# A minibinder for a rubrerythrin diiron-binding domain

The target was a rubrerythrin diiron-binding domain-containing protein from a candidate division WOR-3 bacterium.

Target sequence: MTTDSEILAGLRDAILTEHTGSSFYTIAAENTEDPKGREVFRMLAAEEDLHQRYLKKQYALIAGGRDPDPLAVSDTAALLEGDSPVFSTGIRDRIADAHREMTVLSVGLQLELNTISRYRELAERAGRPGLREFYDQLRTWEEGHARALERQSRLLREAYWDAAGFAPF

Starting binder: SDSPSSAEREALQVALVLAFLALRKGDRDGDDDPIRRLIRFLEELARSVPSPGIASRIRFVIRILRRRLR

The predicted pose of the binder on its target:
Amino acid sequence: MTTDSEILAGLRDAILTEHTGSSFYTIAAENTEDPKGREVFRMLAAEEDLHQRYLKKQYALIAGGRDPDPLAVSDTAALLEGDSPVFSTGIRDRIADAHREMTVLSVGLQLELNTISRYRELAERAGRPGLREFYDQLRTWEEGHARALERQSRLLREAYWDAAGFAPF
Amino acid sequence: SDSPSSAEREALQVALVLAFLALRKGDRDGDDDPIRRLIRFLEELARSVPSPGIASRIRFVIRILRRRLR
């Protein structure tokens, strides 16, 4: 049986996780010169801030002896899963920028995979059905982020291969 | 517990990656604004970390970045 102290410690880890992600995506946006890529990172940073606000509300509820609220917001990461490339055409003239952008996407993906694993563990140890459901919803949301980053990484790699003239026929 | 959580260790890893990115951009562009913005975010991050050892290491990264600005 998970104690209230353990539950609140888990929420603090989750809040730190979302703050770390928001900081990463904010700086990534500021280090991305392509306007489409910058917009994607800004959207991800805003979603991490939203997650942080939800987690702080849950923390306050549980610290006050209340039951957790279920999370019932739309997953906006689906809007990032379109077939449009994250980065503008003309990547051929920005090969060095493409390598940096691929590195940022790779790090972002690893952060999302770590976050998915962390929420899975927190859900398993939640000790309350409402809190388990809350963590499962956050995990599903972060899985959407991972899919968006994987797609954008693939699109960037394909654009790079086309620009470099190495794409197979 | 005395051991940092996985979330705390990740925060330090992110601080190091972001410092790398900000320093590379500054070297390439000659613009220190990314370093200044990163210092602000790392200060917030260090305050959020309960483990004194992790917080101290993030603050060490901040000190390296500040020396670059001088």
């Amino acid at each position: 049986m998970t104690t209230d102290s353990e539950i609140l410690a888990g929420l603090r880890d989750a809040i730190l996780t979302e703050h770390t992600g928001s900081s990463f995506y904010t700086i990534a946006a500021e280090n991305t010169e392509d306007p489409k890529g910058r917009e994607v990172f800004r959207m991800l940073a805003a979603e991490e801030d939203l997650h942080q606000r939800y987690l702080k509300k849950q923390y306050a509820l549980i610290a006050g002896g209340r039951d957790p609220d279920p999370l019932a917001v739309s997953d906006t990461a689906a809007l990032l899963e379109g077939d449009s490339p994250v980065f503008s055409t003309g990547i051929r003239d920005r090969i060095a920028d493409a390598h940096r952008e691929m590195t940022v996407l790779s790090v972002g993906l690893q952060l999302e995979l770590n976050t998915i694993s962390r929420y899975r563990e927190l859900a398993e140890r939640a000790g309350r059905p409402g809190l388990r459901e809350f963590y499962d919803q956050l995990r599903t949301w972060e899985e959407g982020h991972a899919r968006a980053l994987e797609r954008q990484s693939r699109l960037l790699r394909e654009a790079y291969w086309d620009a470099a003239g190495f794409a197979p026929f | 517990s005395d051991s940092p959580s996985s979330a705390e260790r990740e925060a330090l890893q992110v601080a190091l990656v972001l410092a790398f990115l900000a320093l590379r951009k500054g070297d390439r562009d000659g613009d220190d604004d990314p370093i200044r913005r990163l210092i602000r975010f790392l200060e917030e991050l260090a305050r959020s970390v309960p483990s004194p050892g992790i917080a101290s290491r993030i603050r060490f990264v901040i000190r390296i970045l500040r020396r670059r600005l001088r």

Every structure and binding effect described here is a computational prediction, not a measurement.

## Side chains along the two binder helices

The first candidate, E10L/L38F, ranked far worse than the starting binder. Binder E10 had packed on target L111, hydrogen-bonded to N114 and formed a salt bridge with R118, while binder L38 only grazed target I27. Leucine could make neither polar contact, a plausible cost, but no reliable complex emerged to confirm this.

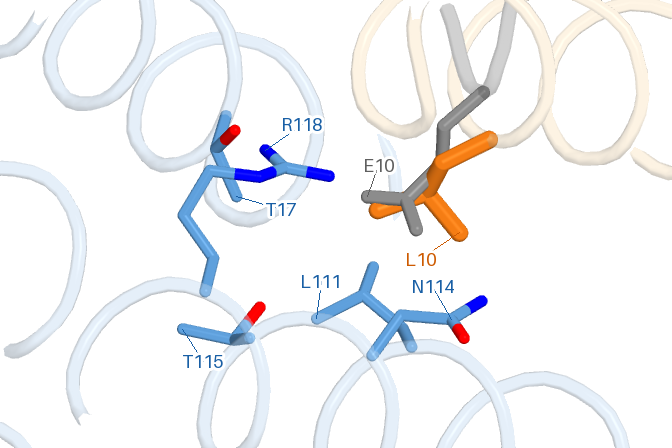
E10L near target L111, N114 and R118, with the old side chain gray, the new one orange and target residues blue. Throughout, dashed lines are the polar contacts of just the one model drawn; the description keeps to bonds found in a majority of the models.

E10K/L18R was predicted to weaken binding greatly, again without a dependable pose. Lysine may have been repelled by target R118, and arginine brought a charge to where binder L18 had lain against hydrophobic target F24 and I27.

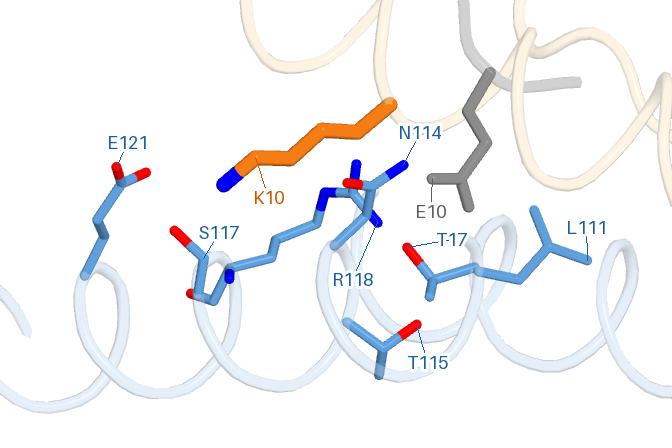
E10K laid onto the earlier design's pose, near target L111, N114 and R118.

Predicted affinity was far lower for E8W/F41Q. Binder E8 had rested on target L16, and binder F41 on target T26 and I27. With the new pose uncertain, neither tryptophan's bulk nor the loss of the phenyl ring could be singled out. The starting binder remained the current lead.

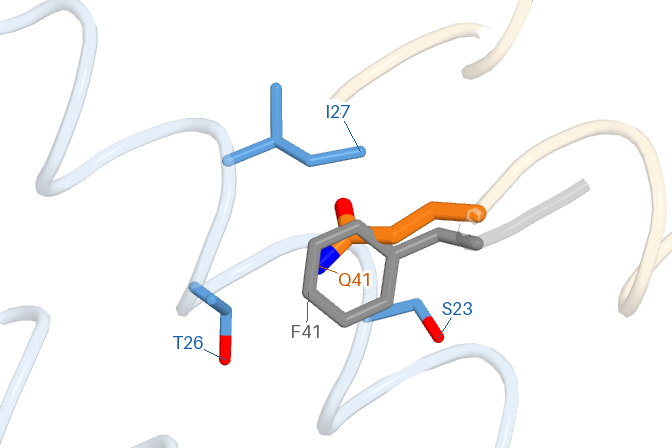
F41Q beside target S23, T26 and I27.

S5T/S48L was predicted to strengthen binding and became the current lead. Binder S48 had hardly reached the target, whereas leucine packed on target I15, L16 and H19, probably burying more nonpolar surface. Binder T5 kept the serine's hydrogen bond to target D13 and added packing there. The backbone of binder F41 also gained a hydrogen bond to target H19.

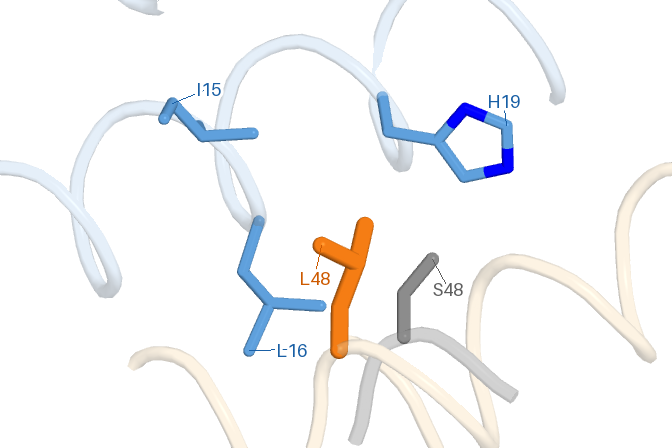
S48L beside target I15, L16 and H19.

V17F/F41S ranked better still and was carried forward. Binder V17 had made no lasting contact, but phenylalanine reached target F24 and V107, and binder L21 gained packing on target I27. Binder S41 gave up the ring's packing on target S23, T26 and I27, hydrogen-bonded to S23 instead and kept the backbone bond to H19. Either mutation could have supplied the gain.

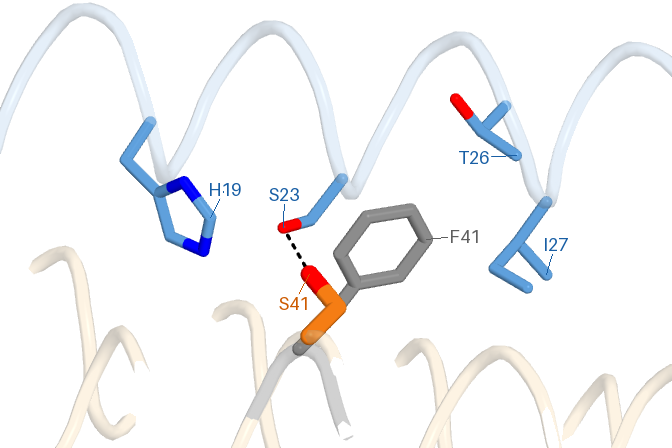
F41S beside target H19, S23, T26 and I27.

## The surface from target D13 to E30

L48A/V49A was expected to reduce affinity. Binder L48 had covered target I15, L16 and H19, and binder V49 had packed on target L16. Both alanines merely brushed L16, suggesting that this patch needed longer nonpolar side chains.

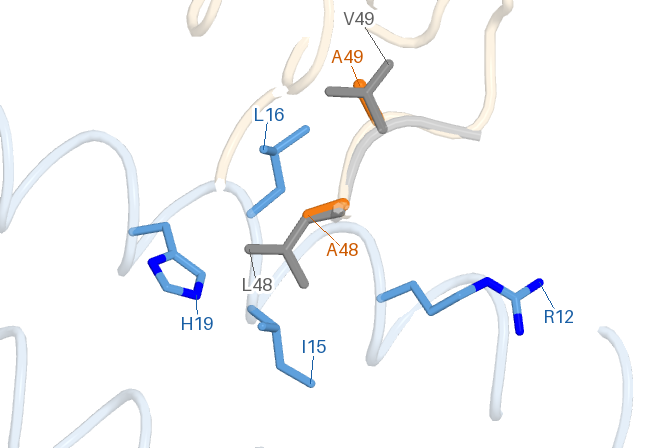
L48A/V49A near target I15, L16 and H19.

A11E/P34A ranked far worse than the current lead. Binder E11 retained alanine's contact with target L16 and added hydrogen bonds to target T20 and the T17 backbone. However, binder T5 lost its hold on target D13, and binder S6 its hydrogen bond to target R118. Binder position 34 stayed marginal, so the larger residue at 11 may have displaced the start of helix 1.

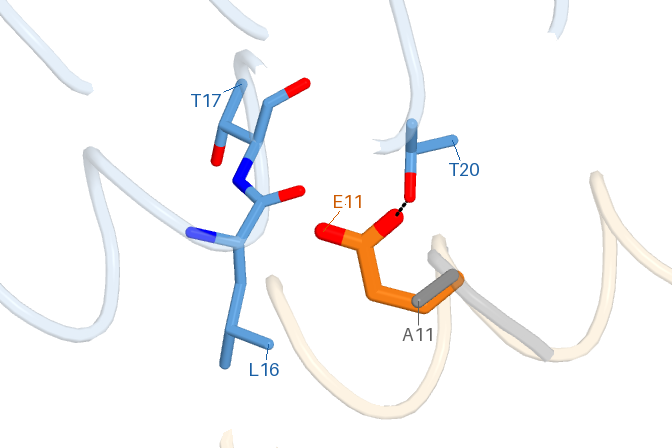
A11E beside target L16, T17 and T20.

Predicted affinity was lower with V14G/P34V. Binder V14 had packed on target T20 and L111, but glycine made no steady contact, and it also tends to destabilize helices. Binder V34 packed on target E30, which proline had only skimmed, while binder K25 and L45 lost packing on target E30 and T20, respectively.

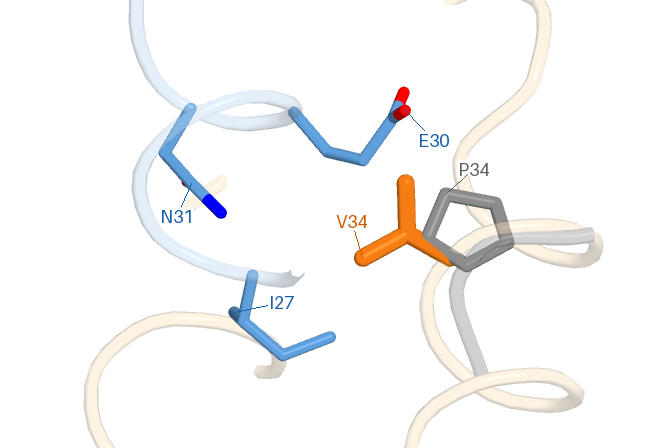
P34V beside target I27, E30 and N31.

A7D/E10F was predicted to weaken binding sharply. Binder D7 traded alanine's packing on target D13 and R118 for a salt bridge to R118. Binder F10 packed on target Q110 and L111 but lacked glutamate's bonds to N114 and R118. Binder T5 and S6 again lost their hydrogen bonds, so relocating the acid apparently could not preserve this polar network.

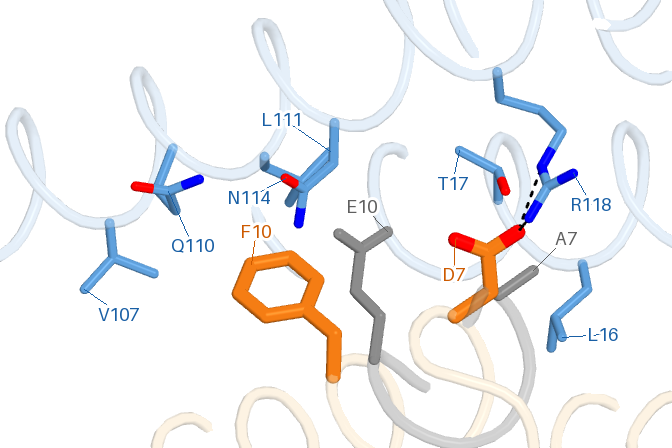
A7D/E10F near target Q110, L111, N114 and R118.

L18R/L45K ranked far worse and gave no trustworthy pose. Binder L18 had packed on target S23, F24 and I27, and binder L45 on target L16, H19 and T20. Burying positive charges on these surfaces was probably costly.

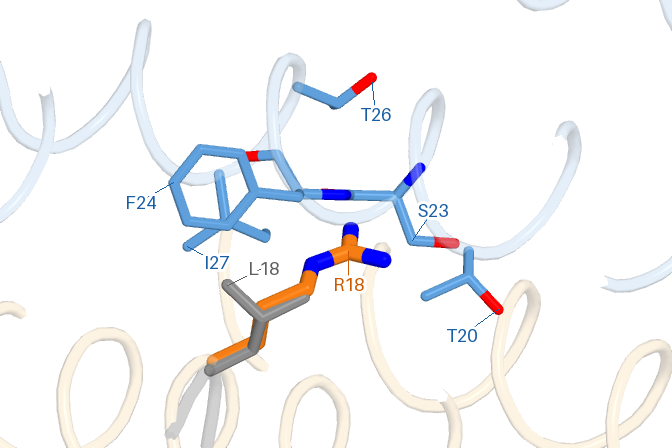
L18R laid onto the earlier design's pose, near target S23, F24 and I27.

E8M/L38Y left predicted affinity about the same and was not kept. Binder M8 packed on target L16 and binder Y38 on target I27, just as their predecessors had. Small packing gains and losses elsewhere had no evident net effect.

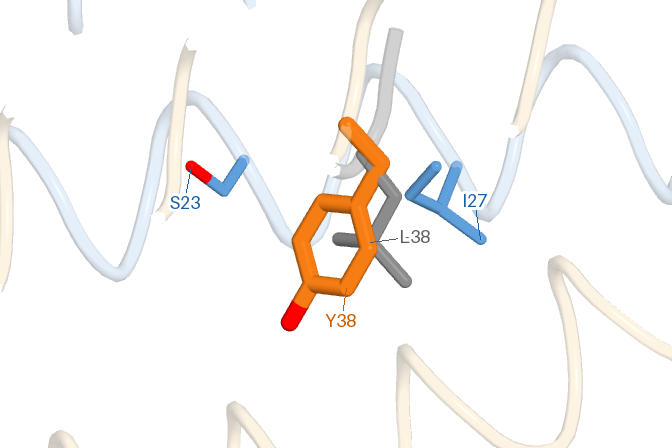
L38Y beside target S23 and I27.

L18A/R47S ranked about level with the current lead, which stayed in place. Binder A18 gave up leucine's packing and only grazed target I27, while binder position 47 had no steady contact before or after. New packing of binder V14 on target F24 may have compensated. Evidently a large side chain at 18 was not essential.

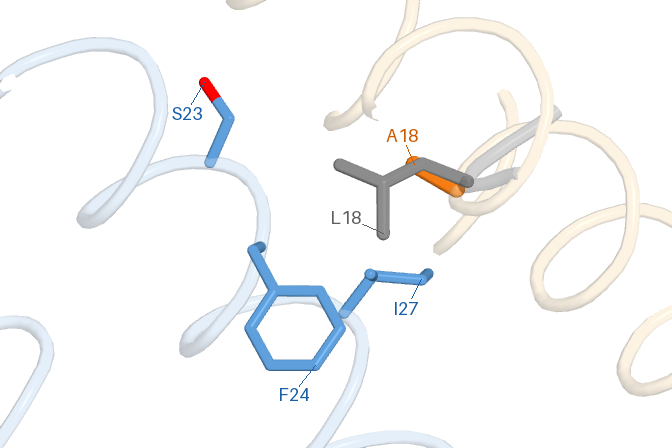
L18A near target S23, F24 and I27.

L18M/L48F was expected to make little difference to affinity and was set aside. Binder M18 reproduced leucine's contacts. Binder F48 kept target I15 and L16 and exchanged H19 for R12 and K56, suggesting that this patch accepted more than one large hydrophobic shape.

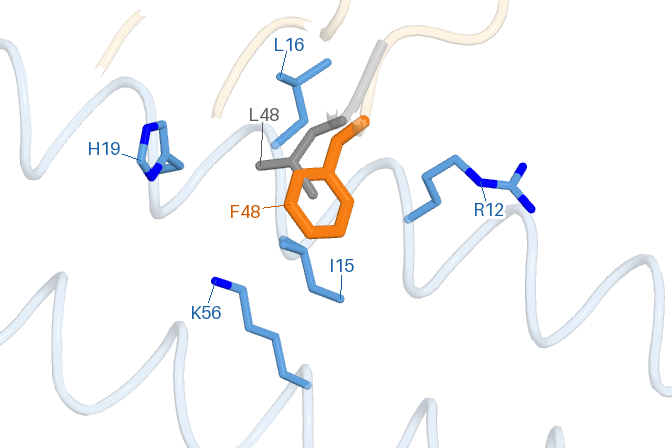
L48F among target R12, I15, L16, H19 and K56.

With S6G/V49I, predicted affinity was essentially unchanged, and so was the current lead. Binder I49 packed on target L16 as valine had. Binder G6 lost serine's hydrogen bond to target R118, so that bond alone seemed dispensable.

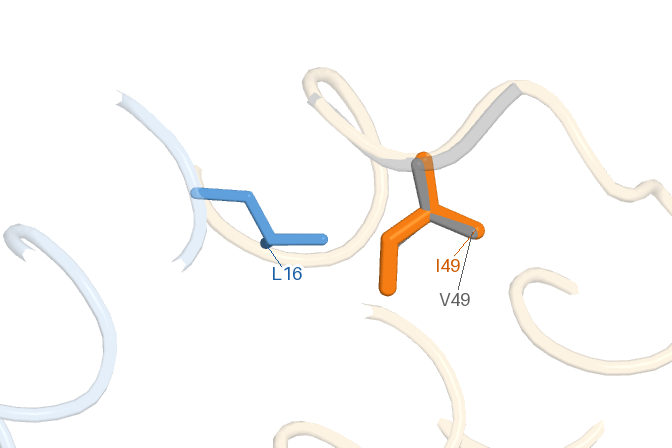
V49I beside target L16.

## Charged and polar contacts around the interface

R24D/L45M was expected to enhance affinity and became the current lead. Binder R24 had lacked a steady partner, whereas aspartate formed a salt bridge with target R100, a likely source of the gain. Binder M45 kept leucine's packing on target H19 and T20 but not L16. Binder R28 also gained a hydrogen bond to target N31, and binder V14 and P34 gained packing on target F24 and E30, respectively.

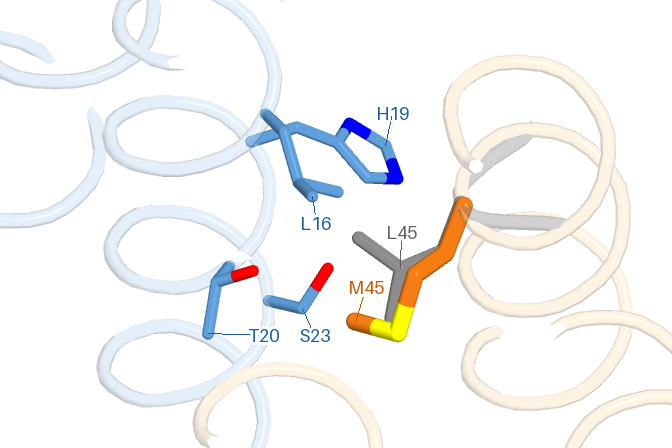
L45M near target L16, H19, T20 and S23.

L18Y/E44D ranked far worse. Binder Y18 still packed on target F24 and I27, though no longer on S23. The shorter binder D44 kept contact with target H19 but lost glutamate's salt bridge to K56, and the bridge from binder K25 to target E33 also disappeared. Tyrosine's bulk, the lost charge pairs or both may have been responsible.

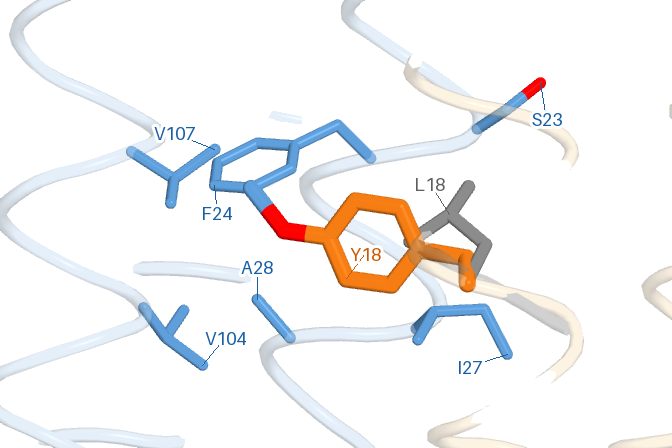
L18Y beside target S23, F24 and I27.

E8H/M45K was predicted to weaken binding. Binder H8 exchanged packing on target L16 for a hydrogen bond to D13. Binder K45 packed on target L16 and H19 and hydrogen-bonded to H19 and T20, where methionine had simply packed. Binder E44 gained a hydrogen bond to target H19 as binder S41 lost its own. The new bonds may not have repaid the cost of stripping water from lysine.

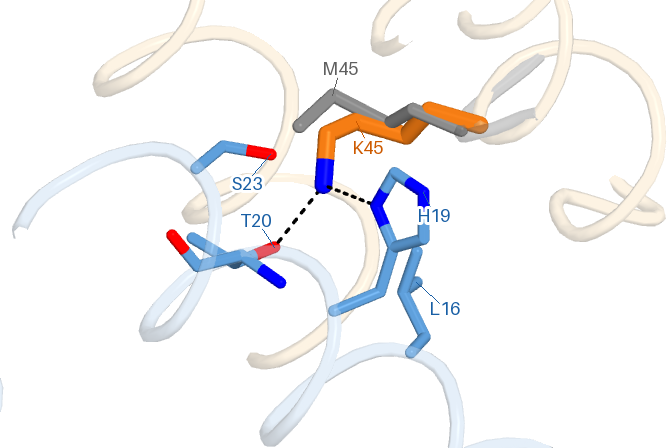
M45K beside target L16, H19, T20 and S23.

Predicted affinity was far lower for A7Q/A11Q. Binder Q7 hydrogen-bonded to target T17 and the D13 backbone, and binder Q11 to target T20, where the alanines had offered only nonpolar contact. Yet binder T5 and S6 lost their bonds to target D13 and R118, as in the other candidates that enlarged either alanine. The helix probably needed to sit close to the target here.

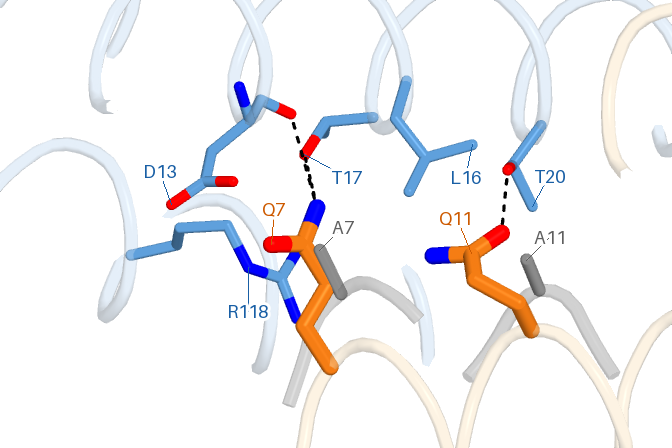
A7Q/A11Q near target D13, L16, T17, T20 and R118.

## The interface as a whole

The best design carried S5T/V17F/R24D/F41S/L45M/S48L. It ranked far better than the starting binder, and its interface was predicted with confidence.

Final binder: SDSPTSAEREALQVALFLAFLALDKGDRDGDDDPIRRLIRSLEEMARLVPSPGIASRIRFVIRILRRRLR

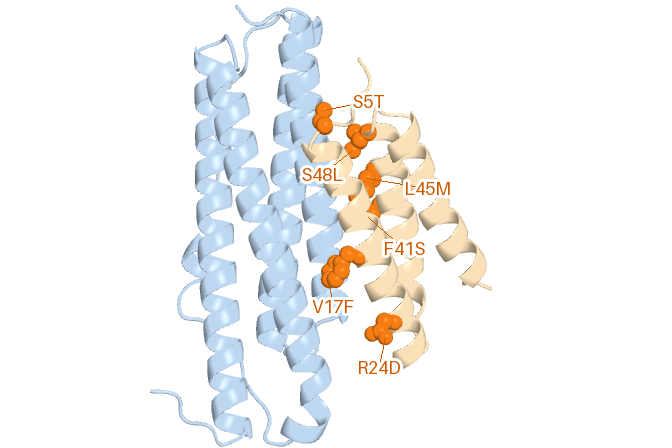
The final complex, with the target pale blue, the binder pale orange and side chains that differ from the start as orange spheres.

Because mutations came in pairs, preferences at single positions remain inferences. The predictions favored a hydrophobic face on helix 1, with binder V14 and F17 against target F24, V107 and L111, and leucine, methionine or even alanine at binder position 18. They also favored leucine or phenylalanine at binder 48 and valine or isoleucine at 49 over target L16, with methionine or leucine at 45 against target H19 and T20. A small serine was accommodated at binder 41.

Around this core, the predictions favored matched polar partners: binder E10 with target N114 and R118, T5 with target D13, D24 with target R100, K25 with target E33, and E44 with target K56. They disfavored replacing binder E10, enlarging A7 or A11, cutting back V14 or the 48–49 pair, and placing arginine or tyrosine at 18 or lysine at 45. Extra hydrogen bonds did not rescue candidates that disturbed the existing fit.